# Side-chain substitutions in a nanobody directed at a DUF86 domain-containing protein

The site on this DUF86 domain-containing protein posed a problem of mixed chemistry. Its helices and loops placed leucines, valines and prolines beside glutamines and aspartates, so a binder had to cover nonpolar surface while accommodating polar and charged groups. All structures and binding outcomes described here were computed, not measured.

Target sequence: MPRSDSERLEDALAAAQAAVSFAGALTLDELRADHLTLAALKYELLVLGEAVGGLSDSVRQSAPDLPWSQLRGLRNVVTHEYFRVSPSILHQVVTVDLPALIPRLDVLLDERQRYA

Starting nanobody: QVQLQESGGGLVQPGGSLRLSCAASGSTISGYTMGWYRQPPGKQREWVATIASGGYTKYADSVKGRFAISRDNAKNTVYLQMNDLKPEDTAVYYCNARLLLTESWGQGTQVTVSS

Predicted complex (target, then binder):
């Protein structure tokens, strides 16, 4: 069975939360030295991108101010430009971008579950 | 892709002021973390200031209290107000936009502080 929009939003939210949990409290120097955590972050960003890429236009149109193209682009960068994904960029993603995104995804998931 | 174009650079005397503008096109900046960097003659590019999508600002110690970054999402533009300029502020100033794994740079605008 194909995953629903609600299931994909759950996947996206869980991946974002996991990434923040892994590294959101680390300094850049701590993260730079932690190869295992760096790999885990790339995986979670891949999952986030895949989940968002599968969402219907209806979901994206309901929240047009979210960075859908950058979110869908995560998989491509991680898989085809993996050697260019620096610890510095990953640190900013988990300390700035994902914390700002998570509550937005949470609201969107609640709306889909309420009206489904 | 967001495209960035800086303007407002020029020659100014020490103690003077300039306001740099960074006009964005191709996408709204409202979700982006915007920043200013500078490259002094013969040196590496260095961070100057950042403004988050929610409005929080952060500054390099060398410019704190003298420079102010701001954004106007309706005009799709970011500004850098530079006051009390010093010769060491002489550099090419670059605008930067970052969101997730996406990063864009402008072409730069020259600021020269000279008596």
């Amino acid at each position: 069975m194909p995953r629903s929009d609600s299931e994909r939003l759950e996947d996206a939210l869980a991946a974002a939360q996991a990434a923040v949990s892994f590294a959101g409290a680390l300094t850049l120097d701590e993260l730079r030295a932690d190869h295992l955590t760096l790999a885990a972050l790339k995986y979670e960003l891949l999952v986030l991108g895949e989940a968002v890429g599968g969402l219907s236009d209806s979901v994206r149109q309901s929240a047009p101010d979210l960075p859908w193209s950058q979110l869908r682009g995560l998989r491509n960068v991680v898989t085809h430009e993996y050697f260019r994904v620096s610890p510095s960029i990953l640190h900013q993603v988990v300390t700035v971008d994902l914390p700002a995104l998570i509550p937005r995804l949470d609201v969107l998931l609640d709306e889909r579950q309420r009206y489904a | 892709q967001v495209q960035l174009q800086e303007s407002g650079g020029g020659l100014v005397q020490p103690g003077g002021s300039l306001r740099l503008s960074c006009a964005a096109s191709g996408s709204t900046i409202s979700g982006y973390t915007m920043g200013w960097y500078r490259q002094p003659p013969g040196k590496q590019r260095e961070w100057v200031a950042t403004i988050a999508s929610g409005g929080y600002t952060k500054y390099a110690d060398s410019v704190k209290g003298r420079f102010a970054i701001s954004r106007d999402n309706a005009k799709n533009t970011v500004y850098l107000q530079m006051n009390d300029l010093k010769p060491e502020d002489t550099a090419v100033y670059y605008c930067n936009a970052r969101l997730l794994l996406t990063e864009s740079w402008g072409q730069g605008t020259q600021v020269t502080v000279s008596s």

Residues were numbered sequentially along each chain, without an antibody numbering scheme. In the starting model, binder Y32 in CDR1 hydrogen-bonded to target Q70, and binder R98 in CDR3 to target Q92. Three CDR3 leucines, L99, L100 and L101, lay against the target between P67 and D97. Every substitution below was made in the binder.

## 1. L100->P

With L100->P in CDR3, predicted engagement with the target fell far below that of the starting design. The leucine had contacted target Q70, L71 and D97, and its backbone had hydrogen-bonded to D97. The mutant could not be placed reliably on the target. Proline lacks an amide hydrogen and restricts the backbone, so it may have disrupted both that bond and the loop's shape.

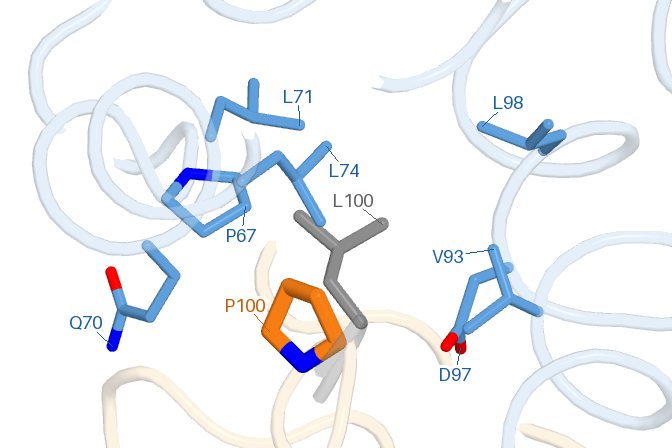
L100->P is shown near target Q70, L71 and D97, with the old side chain gray, the new one orange and target residues blue. Only one of the repeated predictions is pictured each time, with dashes for its possible hydrogen bonds; a bond that most other predictions lack is treated as absent in the text.

## 2. R98->F and L100->I

The CDR3 double mutant R98->F, L100->I was compared with the starting design, and its predicted binding was judged far worse. No dependable binding mode emerged. Phenylalanine could not reproduce the arginine's hydrogen bond to target Q92, and isoleucine altered the shape presented to target Q70, L71 and D97. This mutant alone could not separate the two effects.

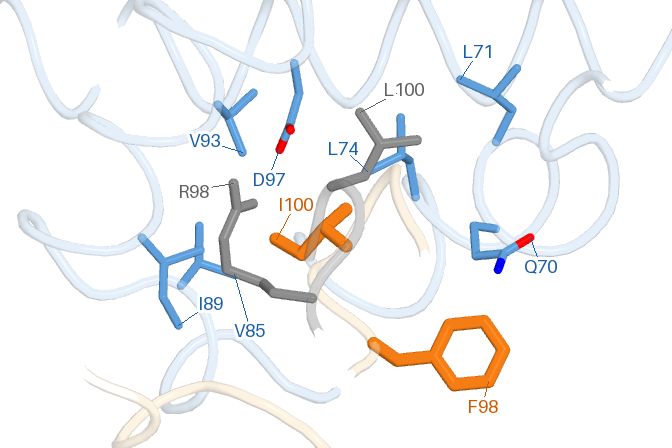
R98->F and L100->I are shown with target Q70, L71, V93 and D97.

## 3. Y32->R and R98->E

With Y32->R in CDR1 and R98->E in CDR3, the binder's modelled hold on the target loosened greatly. The original residues had hydrogen-bonded to target Q70 and Q92, respectively, whereas the mutant's position was too uncertain to assign contacts. A negative charge near target D97 may have been unfavorable, but neither substitution was tested alone.

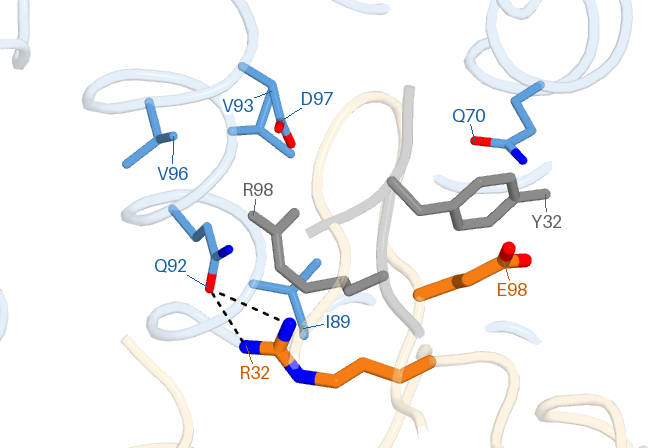
Y32->R and R98->E are shown with target Q70, Q92 and D97.

## 4. G31->L and Y32->F

With G31->L and Y32->F in CDR1, predicted engagement intensified greatly. Glycine had made no consistent contact, whereas L31 reached P67, A100 and L101 of the target. F32 gave up the tyrosine's hydrogen bond but stayed against target Q70. Elsewhere, binder T33 gained a hydrogen bond to target Q92, and binder L100 and T102 reached target L74 and Q70, respectively.

Covering the nonpolar patch beside position 31 was a plausible source of the gain, although the two substitutions were not separated. Both were carried forward in what became the best design so far.

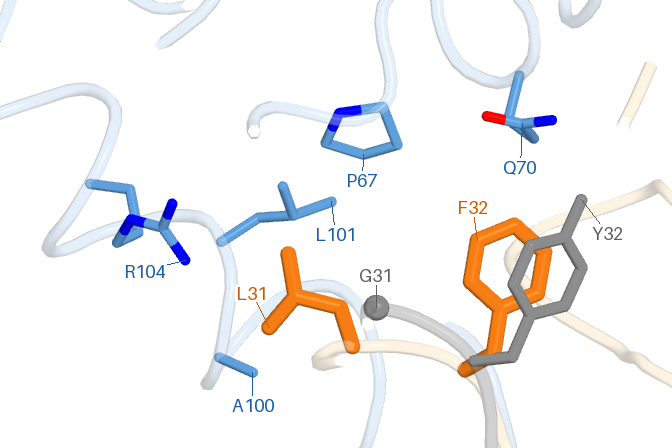
G31->L and Y32->F are shown with target P67, Q70, A100 and L101.

## 5. L101->F

The CDR3 mutant L101->F was set against the best design so far, and its predicted binding was judged about equivalent. The ring kept the leucine's contacts with target L45, L74, V77 and V85 and added I89, while the backbone hydrogen-bonded to target R84. Binder L100 also reached target V93. However, binder F32 lost target Q70, and binder T33 lost its bond to target Q92. Gains in CDR3 may have been offset in CDR1, and leucine was retained.

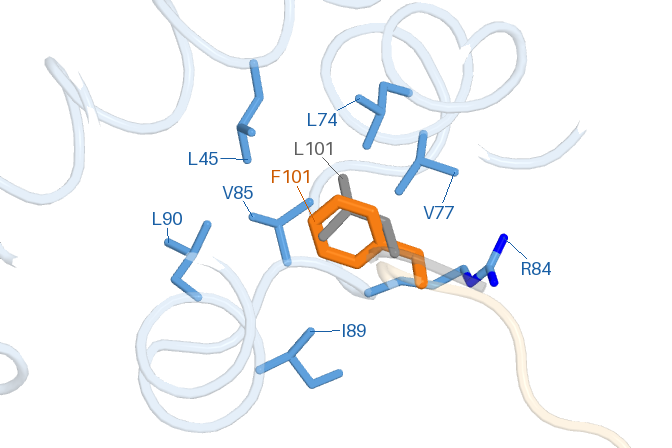
L101->F is shown with target L45, L74, V77, R84, V85 and I89.

## 6. L101->V

With L101->V in CDR3, the modelled hold loosened. Valine still touched target L74 and V77 but no longer reached L45 or V85. A new backbone hydrogen bond to target R84 evidently did not compensate. The shorter side chain probably left this hydrophobic pocket underfilled, and it was not kept.

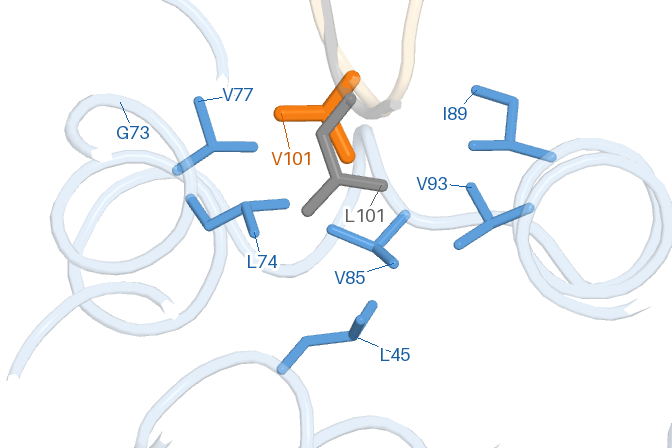
L101->V is shown with target L45, L74, V77 and V85.

## 7. L100->I

Predicted engagement faded sharply with L100->I in CDR3. The leucine had been seated against Q70, L71, L74 and L101 of the target, with its backbone bonded to D97, but the mutant had no reliable placement. Isoleucine is equally large and similarly hydrophobic, so its branching next to the backbone was the likely difficulty. This substitution could by itself have accounted for the outcome of mutant 2, although the background differed.

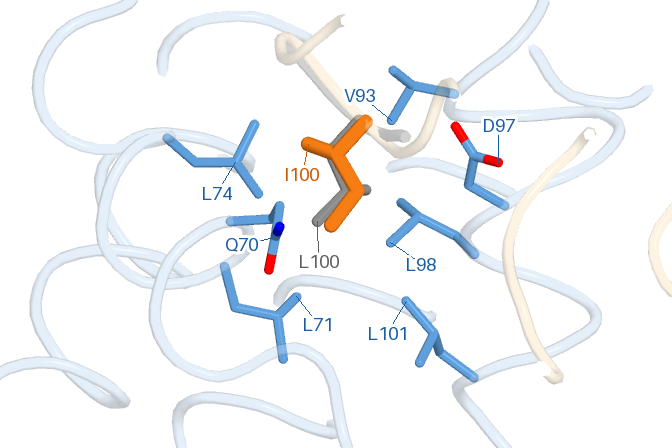
L100->I is shown with target Q70, L71, L74, D97 and L101.

## 8. L31->T

When the CDR1 mutant L31->T was compared with the best design so far, its predicted binding was far worse. Leucine had covered P67, A100 and L101 of the target, whereas threonine only grazed target P67 and R104. A short, polar side chain apparently could not cover this patch. Because F32 was still present, the result supported an important role for L31 in mutant 4.

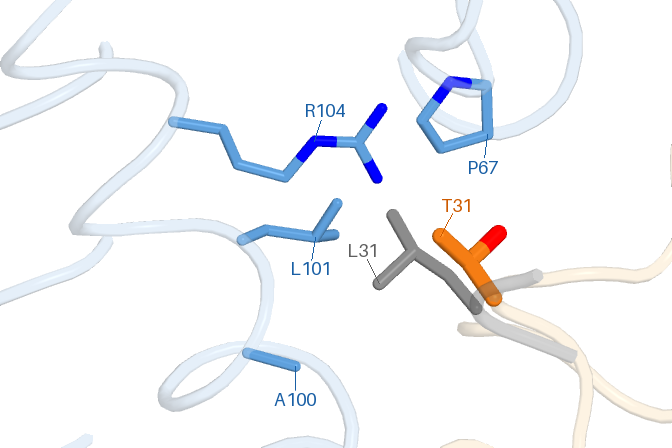
L31->T is shown with target P67, A100, L101 and R104.

## 9. T33->I

With T33->I in CDR1, the predicted hold weakened. The threonine's hydrogen bond to target Q92 gave way to close contact with Q92 and V96. Isoleucine has no hydroxyl and takes more room, so a small polar group may have suited the glutamine's surroundings better. Threonine was retained.

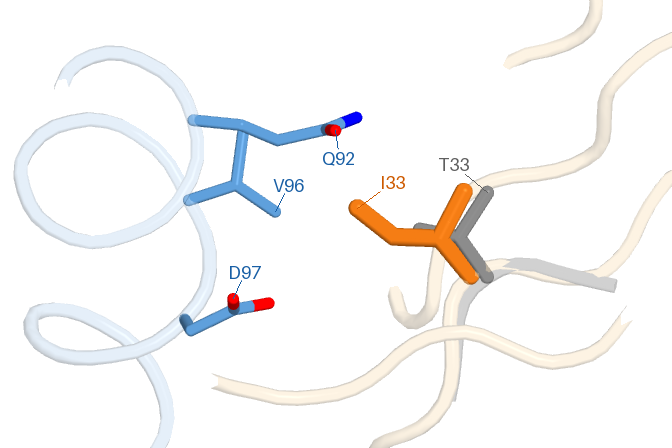
T33->I is shown with target Q92, V96 and D97.

## 10. T28->E

Modelled engagement faded with T28->E in CDR1. Threonine had hydrogen-bonded to the backbone of target D65, whereas glutamate merely rested against that residue, bringing two acidic side chains near each other. Binder L31, L99 and L101 also lost target A100, Q70 and L45, respectively. The missing bond and charge repulsion may have shifted the whole binder, and the substitution was dropped.

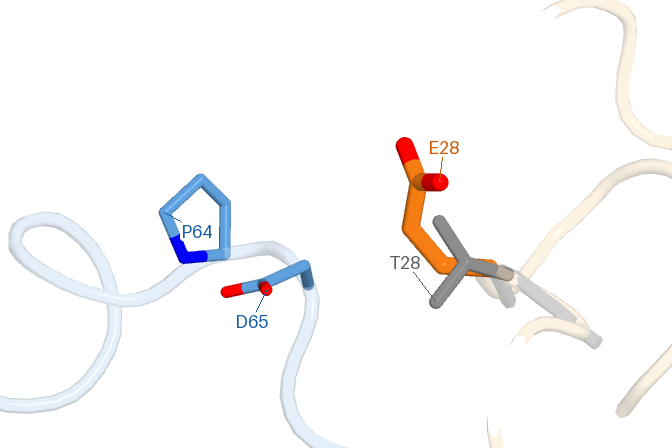
T28->E is shown with target P64 and D65.

## 11. L99->F

The CDR3 mutant L99->F was weighed against the best design so far, and its predicted binding was judged better. Phenylalanine preserved the contacts with target P67, Q70 and D97 and extended to L71. Binder F32 gained target P67, while binder L100 lost target Q70. The broader ring probably covered the surface between the target's proline and leucine more completely. F99 was carried forward alongside L31 and F32.

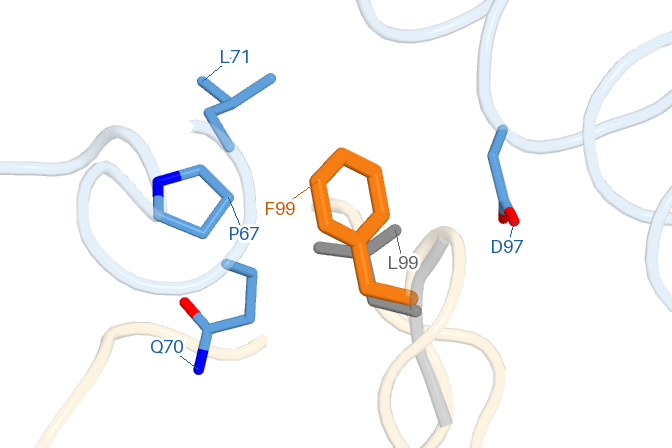
L99->F is shown with target P67, Q70, L71 and D97.

## 12. S30->H and T33->I

With S30->H and T33->I in CDR1, the modelled hold loosened greatly. Serine had only brushed target D65, whereas histidine lay against it and hydrogen-bonded to target R104. T33, by now only lightly touching target Q92, V96 and D97, gave way to an isoleucine pressed against Q92 and V96.

The added contacts did not explain the loss. T33->I had been unfavorable in an earlier background, but the histidine's share remained unknown. Neither was kept.

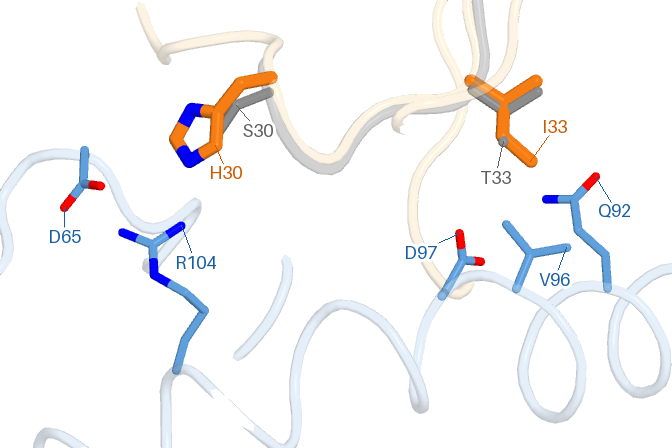
S30->H and T33->I are shown with target D65, Q92, V96 and R104.

## 13. L101->F

With L101->F in CDR3, now in the F99 background, predicted engagement intensified. The ring retained target L74, V77 and V85, gave up L45, and reached I89 and L90. In CDR1, binder T28 gained target L66 and P67, and binder S30 hydrogen-bonded to the backbone of target D65.

This design differed from mutant 5 only at position 99. F99 may therefore have seated the loop so that the second ring fitted its pocket without cost to CDR1. F101 became part of the best design so far.

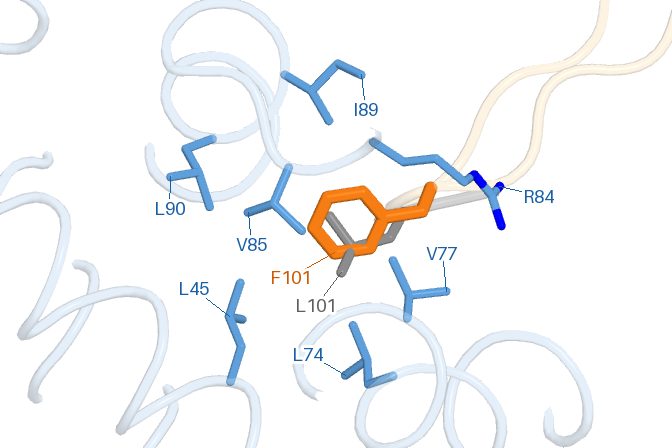
L101->F is shown with target L45, L74, V77, V85, I89 and L90.

## 14. E103->N

The CDR3 mutant E103->N was compared with the best design so far, and its predicted binding was about the same. Neither side chain made lasting contact with the target, which probably explained why removing the charge mattered little. A contact with target Q70 passed from binder T102 to binder L100. Glutamate was retained.

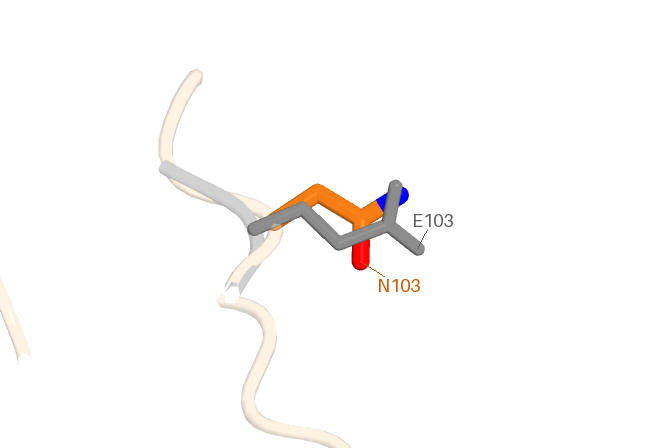
E103->N is shown with no target residue close enough to be drawn.

## 15. F101->D

With F101->D in CDR3, the predicted hold loosened greatly. Of the ring's partners, target L74, V77, V85, I89 and L90, aspartate kept only V77. It probably left much of the pocket empty while placing a charge among hydrocarbon side chains, which cannot replace the water around a carboxylate. F101 was retained.

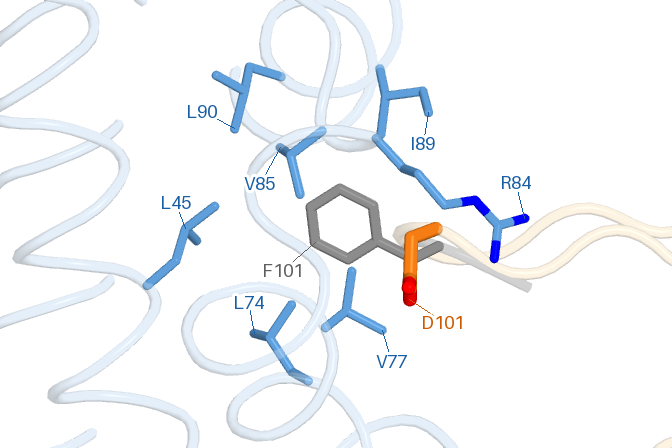
F101->D is shown with target L74, V77, V85, I89 and L90.

## 16. S30->W

Modelled engagement faded sharply with S30->W in CDR1. Tryptophan kept the hydrogen bond to the backbone of target D65, added another to that residue, and lay against target D65 and R104. Binder L100 regained target Q70. However, binder S27 lost its hydrogen bond to target Q70, and binder T28 lost target L66 and P67. The bulky indole may have displaced the neighboring part of CDR1, and serine was retained.

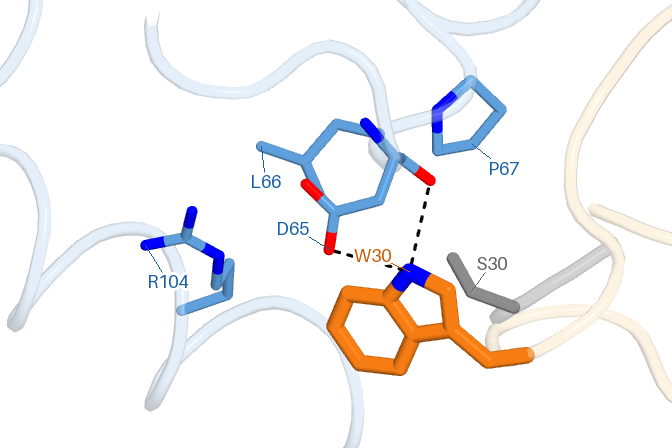
S30->W is shown with target D65, L66, P67 and R104.

## The final design and the target's preferences

The best design overall was mutant 13, which carried G31->L, Y32->F, L99->F and L101->F. It was predicted to bind far better than the starting nanobody, and its interface was modelled with confidence.

Final nanobody: QVQLQESGGGLVQPGGSLRLSCAASGSTISLFTMGWYRQPPGKQREWVATIASGGYTKYADSVKGRFAISRDNAKNTVYLQMNDLKPEDTAVYYCNARFLFTESWGQGTQVTVSS

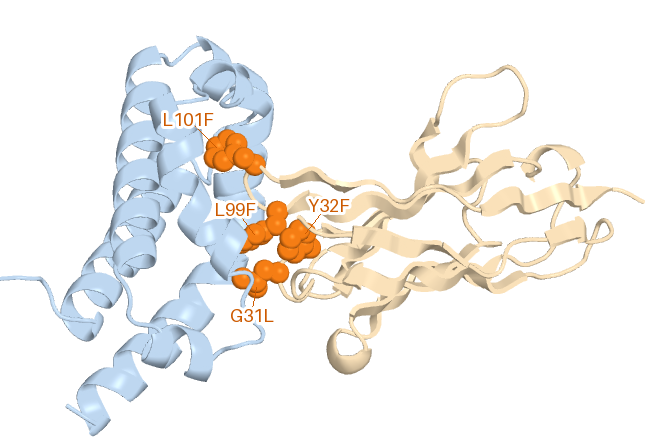
The whole final complex is shown with the target pale blue, the binder pale orange and the side chains that differ from the start as orange spheres.

The predictions favored a hydrophobic core built from both loops. In CDR3, they favored phenylalanine at 99 against target P67 and L71, and leucine at 100 against target L71 and V93, with its backbone bonded to target D97. Binder position 101 needed a large nonpolar side chain for the pocket around target L74, V77 and V85, and phenylalanine surpassed leucine only once F99 was present. In CDR1, leucine was favored at 31 against target P67, A100 and L101. It was accompanied by F32, whose separate contribution was not established.

Around that core, the predictions favored keeping small hydroxyl-bearing residues: binder S27 at target Q70, binder T28 and S30 at the backbone of target D65, and binder T33 near target Q92. Binder R98 was replaced only in double mutants, so its role remained unresolved, and position 103 tolerated asparagine.

The changes to avoid, by these predictions, were proline or isoleucine at 100, valine or aspartate at 101, threonine at 31, glutamate at 28, isoleucine at 33 and tryptophan at 30. Added bulk was favored where it met the target's nonpolar surface without disturbing neighboring contacts, and not at the polar rim.